The target was a C39 family peptidase from Mycobacteriales.

Target sequence: MVLPYDHSIVPQETGYWCGPAATQVVLNSRGIYLAERDLARSIGTHTGGTDYVGLIERDLDRRVPQAGYVSVYMPNDPPTSAQRQRLWRDLVRGINAGWGMIMNWVAPPSNYPRGVKGSISPRYGGGTVYHYVAAMGYDDTPGARAVWIADPGFWPFGYWCGFDQVATLIPPKGYTYADAAP

Starting binder sequence: MTFKEILLELVEKIKKGEITAEEALELLKKYIKENPEPAYMAKMFKRMFGSDEDALGYFKPYEEQVLKQQ

All structures and changes in binding described here were computed, and none was measured.

The first step combined K4→F, M44→N and D54→F, and the predicted verdict was strongly destabilizing for binding. In the starting design, which served as the baseline, K4 on the binder's first helix formed a salt bridge with target E36 and hydrogen bonds to Q24 and the backbone of I9 and P11. Binder M44 rested against target T14, and binder D54 paired with target R123. Phenylalanine can replace neither charge, which may be why no reliable bound structure emerged.

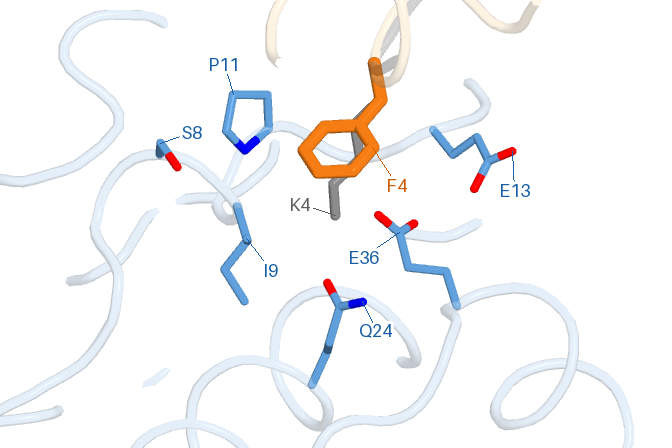
K4→F is overlaid on the earlier pose near target I9, P11, Q24 and E36, with the old side chain gray, the new one orange and target residues blue. Here and below, any dashes link polar atoms that lie close in one sampled model; the discussion ignores those that don't recur across predictions.

Computationally, the binder carrying M44→H, F49→V and S51→Q bound far less favorably than the baseline, and its placement became uncertain. F49, on the third helix, had lain against the target's aromatic W155 and F157, while loop residue S51 only grazed target R123. Valine is probably too short to cover those rings, though the other swaps may have contributed.

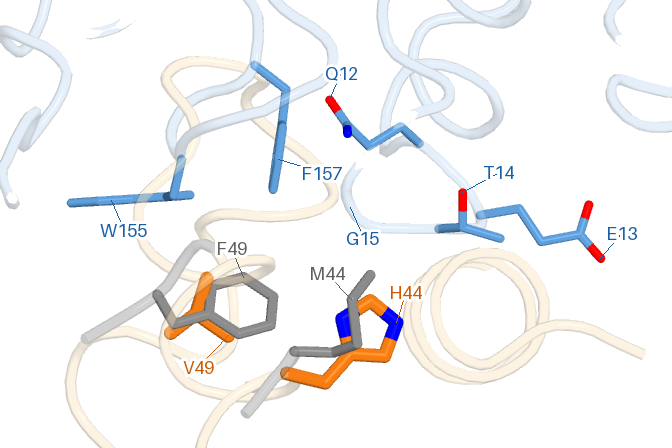
M44→H and F49→V are overlaid on the earlier pose near target T14, W155 and F157.

In the next step, L8→I with G57→A appeared to compromise predicted binding severely. Binder L8 had nestled against target S8 and I9, and G57 on the fourth helix had only skimmed target W155. Isoleucine branches closer to the backbone than leucine and alanine adds a methyl group, but the old contacts did not explain why such modest changes left no dependable pose.

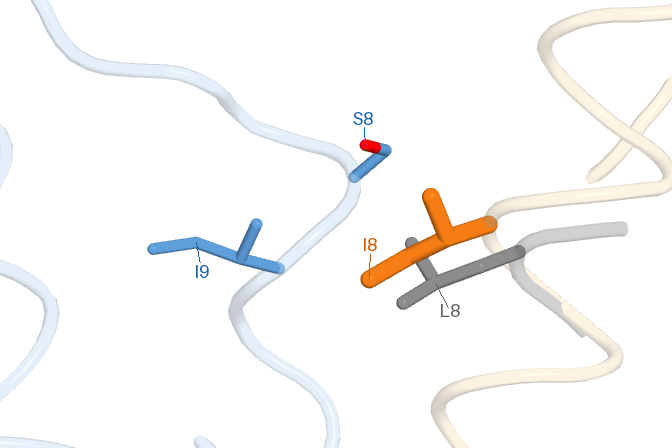
L8→I is shown beside target S8 and I9.

With L8→Y and M44→A in place, the binder was predicted to fall far short of the baseline, and it could not be positioned reliably. Tyrosine may have been too bulky for the spot beside target S8 and I9, while alanine removed most of the side chain that had reached target T14.

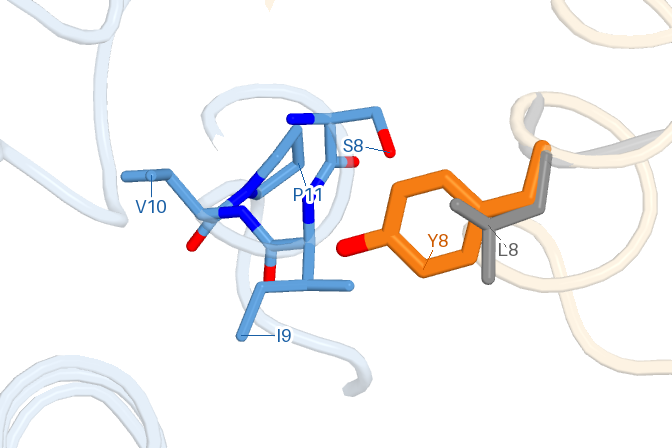
L8→Y is overlaid on the earlier pose near target S8, I9, V10 and P11.

For Y40→H with Y62→L, the computed verdict was a large loss of binding. Binder Y40 had brushed the target loop at E13, T14 and G15, and binder Y62 had leaned on target S8. Both replacements shortened the reach and removed a hydroxyl. The model gave no convincing complex, so these light contacts may have mattered more than they seemed to.

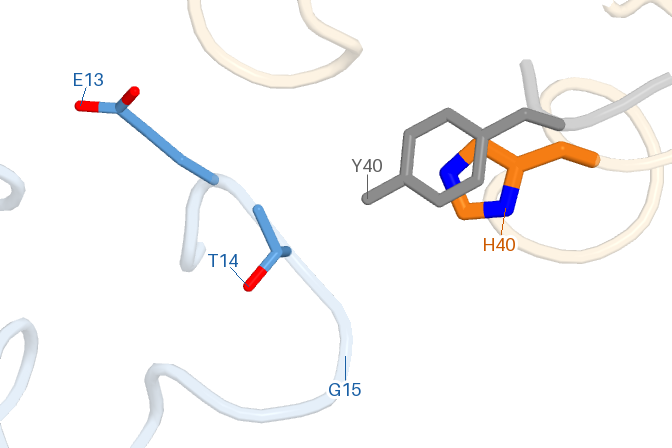
Y40→H is shown beside target E13, T14 and G15.

The binder carrying R47→E and G57→E was computed to bind less well than the baseline. Like the arginine before it, E47 made only glancing contact with target G153 and F154, while E57 gained packing against target W155. The contacts did not account for the decline, although the shift toward negative charge was a possible cause.

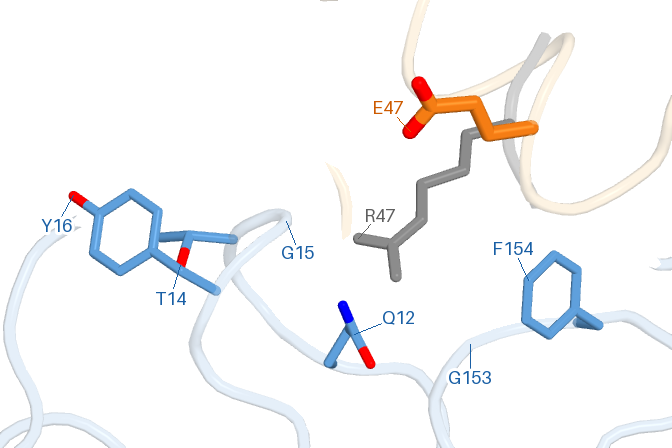
R47→E is shown near target Q12, G15, G153 and F154.

According to the prediction, F49→W with S51→D weakened binding sharply, leaving no trustworthy pose. Tryptophan kept the binder aromatic opposite target W155 and F157, but its larger ring may not have fitted. An aspartate near target R123 looked complementary on paper, yet did not rescue the pair.

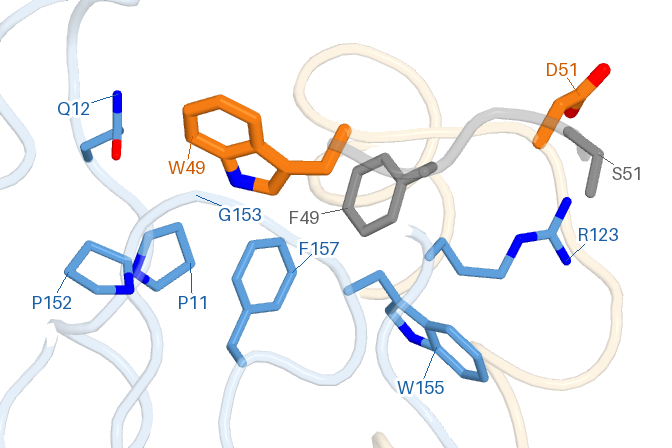
F49→W and S51→D are shown near target R123, W155 and F157.

With K4→N and Y40→R, the modelled binder greatly underperformed the baseline and had no well-defined position. Asparagine can form hydrogen bonds, but it lacks the length and charge with which lysine had reached target Q24 and E36. Any effect of arginine beside the target's E13–G15 loop could not be separated from that loss.

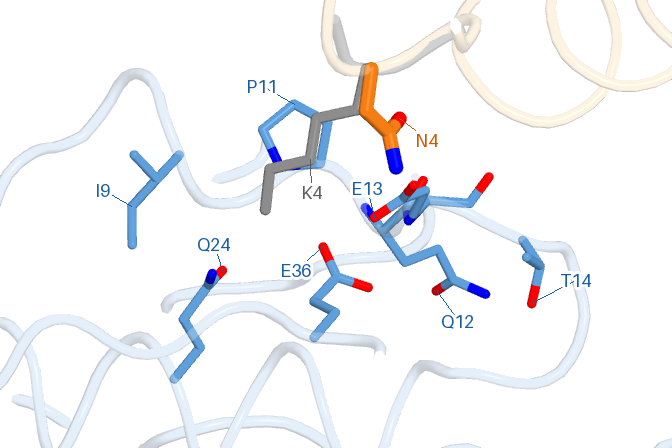
K4→N is overlaid on the earlier pose near target I9, P11, Q24 and E36.

The following step paired M44→L with Y58→F, and the predicted verdict was stabilizing for binding. Leucine kept the contact with target T14 using a less flexible side chain. F58, on the fourth helix, stayed against target P11 and F157, a nonpolar surface that plausibly had little use for a hydroxyl. Both F58 and F49 lost contact with target W155, but binder D54 gained a backbone hydrogen bond to it, and binder E5 no longer sat close to the like charge of target E13. Both swaps entered the baseline.

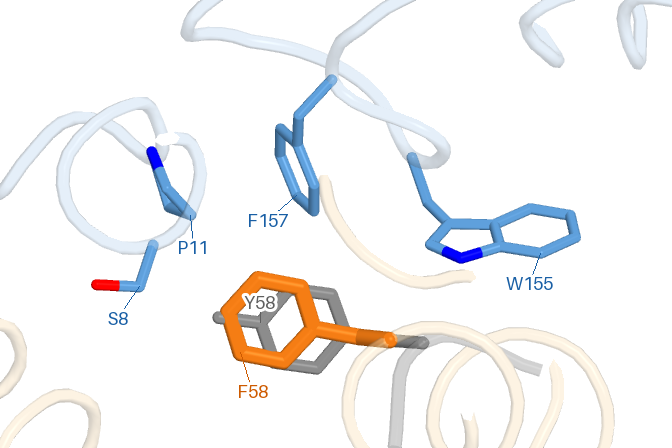
Y58→F is shown among target S8, P11, W155 and F157.

Computationally, the binder carrying K4→Y and F49→M bound much more poorly than this new baseline, with no credible pose. Tyrosine could not supply the positive charge facing target E36, and methionine gave up the flat ring that had rested on target F157.

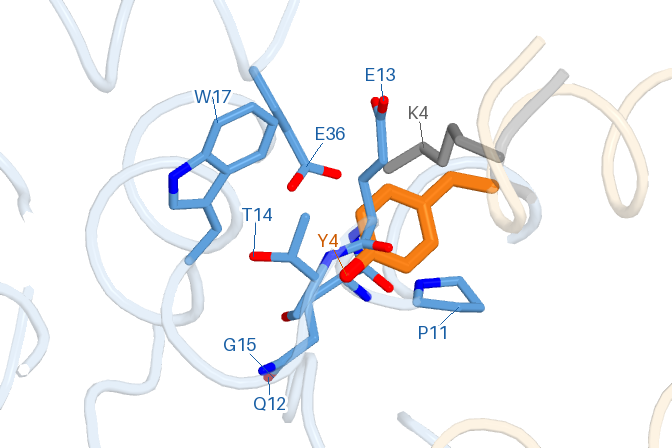
K4→Y is overlaid on the earlier pose near target P11, E13 and E36.

Next, T2→I with D54→E appeared to cost a great deal of predicted binding, and the binder's location became unclear. T2, in the binder's opening loop, had lain against target E13, an acidic neighbor probably better suited to threonine than to isoleucine. Glutamate preserved the charge at binder position 54, but its extra length may have disturbed the fit against target R123 and W155.

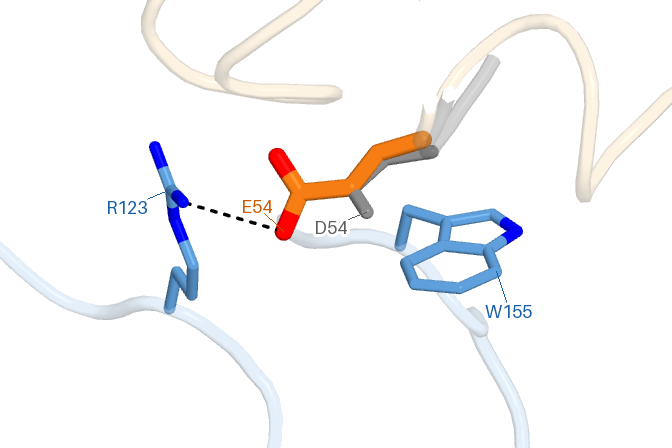
D54→E is shown beside target R123 and W155.

With L44→I, R47→M and Y62→W in place, the binder was expected to trail the baseline by a wide margin. I44 lost target T14 and merely brushed G15. In this baseline, binder R47 hydrogen-bonded to the backbone of target G15 and lay against F154, and methionine did neither. W62 spread over target H7 and S8 but lost tyrosine's hydrogen bond to the S8 backbone. Binder Y40 also lost a bond to G15. Although binder F49 regained target W155, added packing apparently could not replace these polar links.

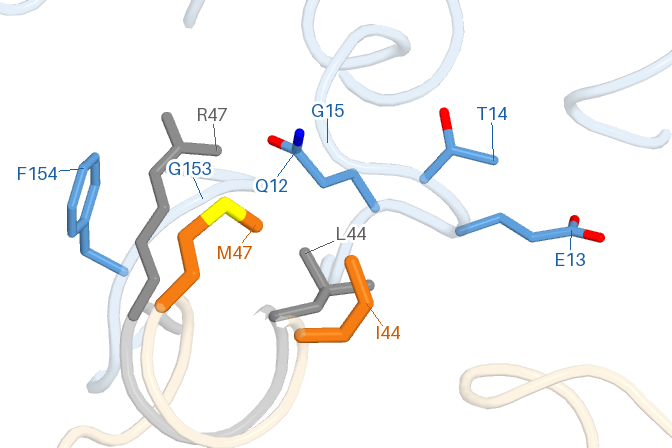
R47→M and L44→I are shown near target T14, G15, G153 and F154.

The computed verdict on L44→F with D54→Y was destabilizing for binding. F44 touched both E13 and T14 of the target, and Y54 exchanged the salt bridge to target R123 for a hydrogen bond and packing. However, binder Y40 and R47 lost their bonds to target G15, and R47 left target F154. The larger rings may have gained local contact at the expense of their neighbors.

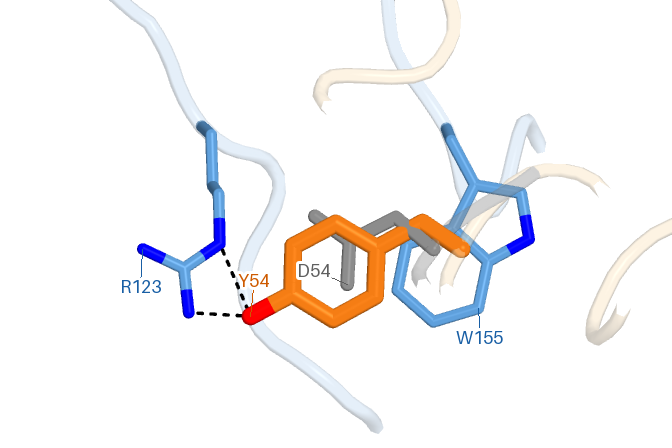
D54→Y is shown beside target R123 and W155.

The binder carrying P38→G and D54→N was predicted to bind more favorably than the baseline. N54 gave up the salt bridge with target R123 but kept its packing and backbone hydrogen bond with target W155. Binder F49 regained W155, while binder M48 lost target G153. Position 38 had no steady contact with the target before or after, so any effect there was presumably indirect. The salt bridge thus seemed dispensable, and both swaps were carried forward.

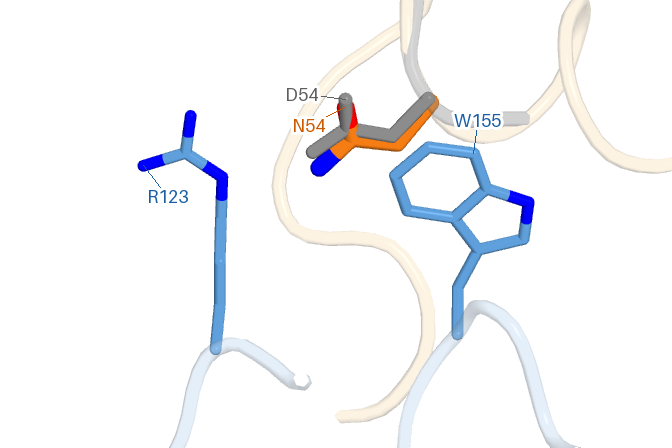
D54→N is shown beside target R123 and W155.

In the model, K4→D, L7→V and Y62→F together compromised binding heavily, and no clear pose remained. Aspartate put a negative charge where lysine had paired with target E36, making repulsion a likely contributor. Valine also shortened the binder side chain that had met target P11, and phenylalanine removed the hydroxyl near target S8.

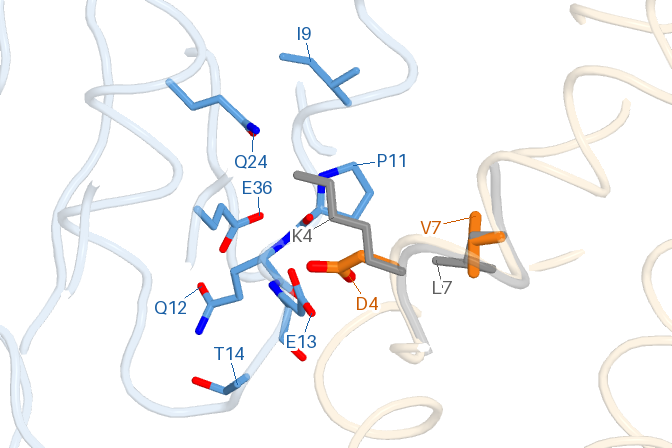
K4→D and L7→V are overlaid on the earlier pose near target I9, P11, Q24 and E36.

With F3→L, A42→S and M48→Q in place, the binder outperformed the baseline in the calculation. Binder M48 had lain against target P11, Q12 and F157. Glutamine, of similar length, kept the F157 contact and the backbone-to-backbone bond with target W155, and added a hydrogen bond to the backbone of target Q12. That bond was a plausible source of the gain, although the swaps at 3 and 42, neither in steady contact with the target, could have helped. All three joined the baseline.

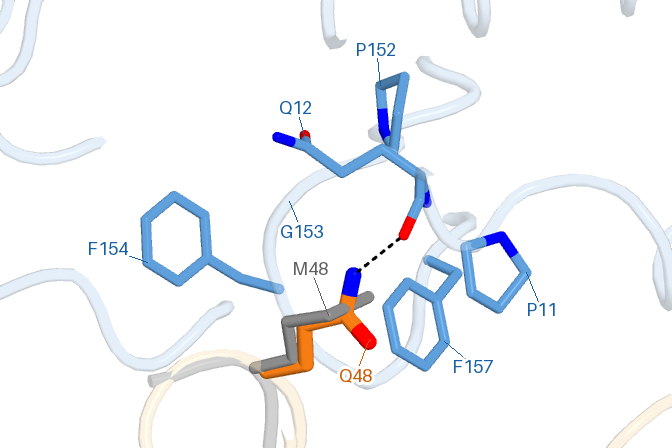
M48→Q is shown near target P11, Q12 and F157.

For T2→S, R47→E and N54→D, the predicted verdict was strongly destabilizing. S2 kept threonine's hydrogen bond to target E13, D54 restored the salt bridge with target R123, and binder F58 picked up target W155. E47, however, lost arginine's bond to the backbone of target G15 and its packing on F154. This was the most visible loss, and recovering the salt bridge did not offset the combined changes.

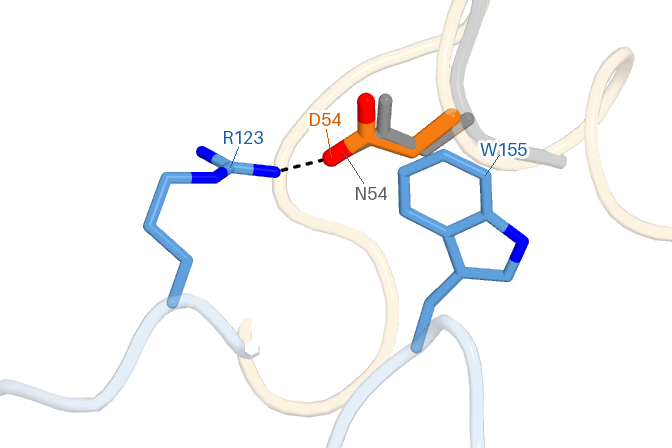
N54→D is shown beside target R123 and W155.

Computationally, the binder carrying L44→A and F49→D bound far less well than the baseline and could not be placed with confidence. Alanine withdrew the bulk beside target T14, and aspartate set a charge against target W155 and F157, probably stripping the third helix of important nonpolar packing.

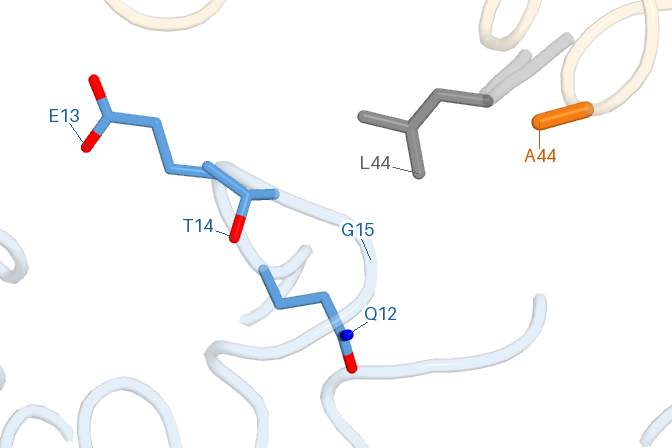
L44→A is overlaid on the earlier pose near target Q12, E13, T14 and G15.

The best design overall carried F3→L, P38→G, A42→S, M44→L, M48→Q, D54→N and Y58→F. It was predicted to bind far better than the starting design, with a confidently modelled interface.

Final binder sequence: MTLKEILLELVEKIKKGEITAEEALELLKKYIKENPEGAYMSKLFKRQFGSDENALGFFKPYEEQVLKQQ

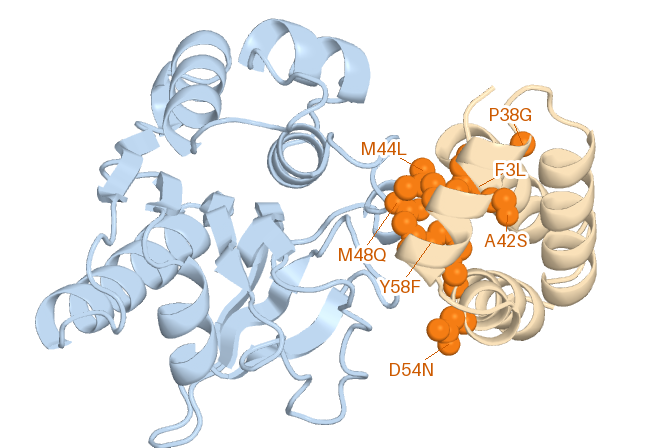
The whole final complex is shown with the target pale blue, the binder pale orange and the side chains that differ from the start as orange spheres.

Because every step combined swaps, the preferences at individual positions remained inferences. On the binder's first helix, the predictions favored a long, positive lysine at 4, reaching target E36, Q24 and the nearby backbone, and leucine at 8 against target S8 and I9. They favored medium-sized nonpolar packing from L44 on target T14, and phenylalanines at 49 and 58 over the patch formed by target P11, W155 and F157.

Around that patch, the predictions favored side chains able to hydrogen-bond to the target's backbone: binder Y40 and R47 to G15, Q48 to Q12, and Y62 to S8. A compact, neutral asparagine at 54 suited target W155 without needing a salt bridge to R123. They disfavored designs that replaced K4 or F49, put an acid at 47, shrank or enlarged the side chain at 44 substantially, or traded backbone hydrogen bonds for extra bulk.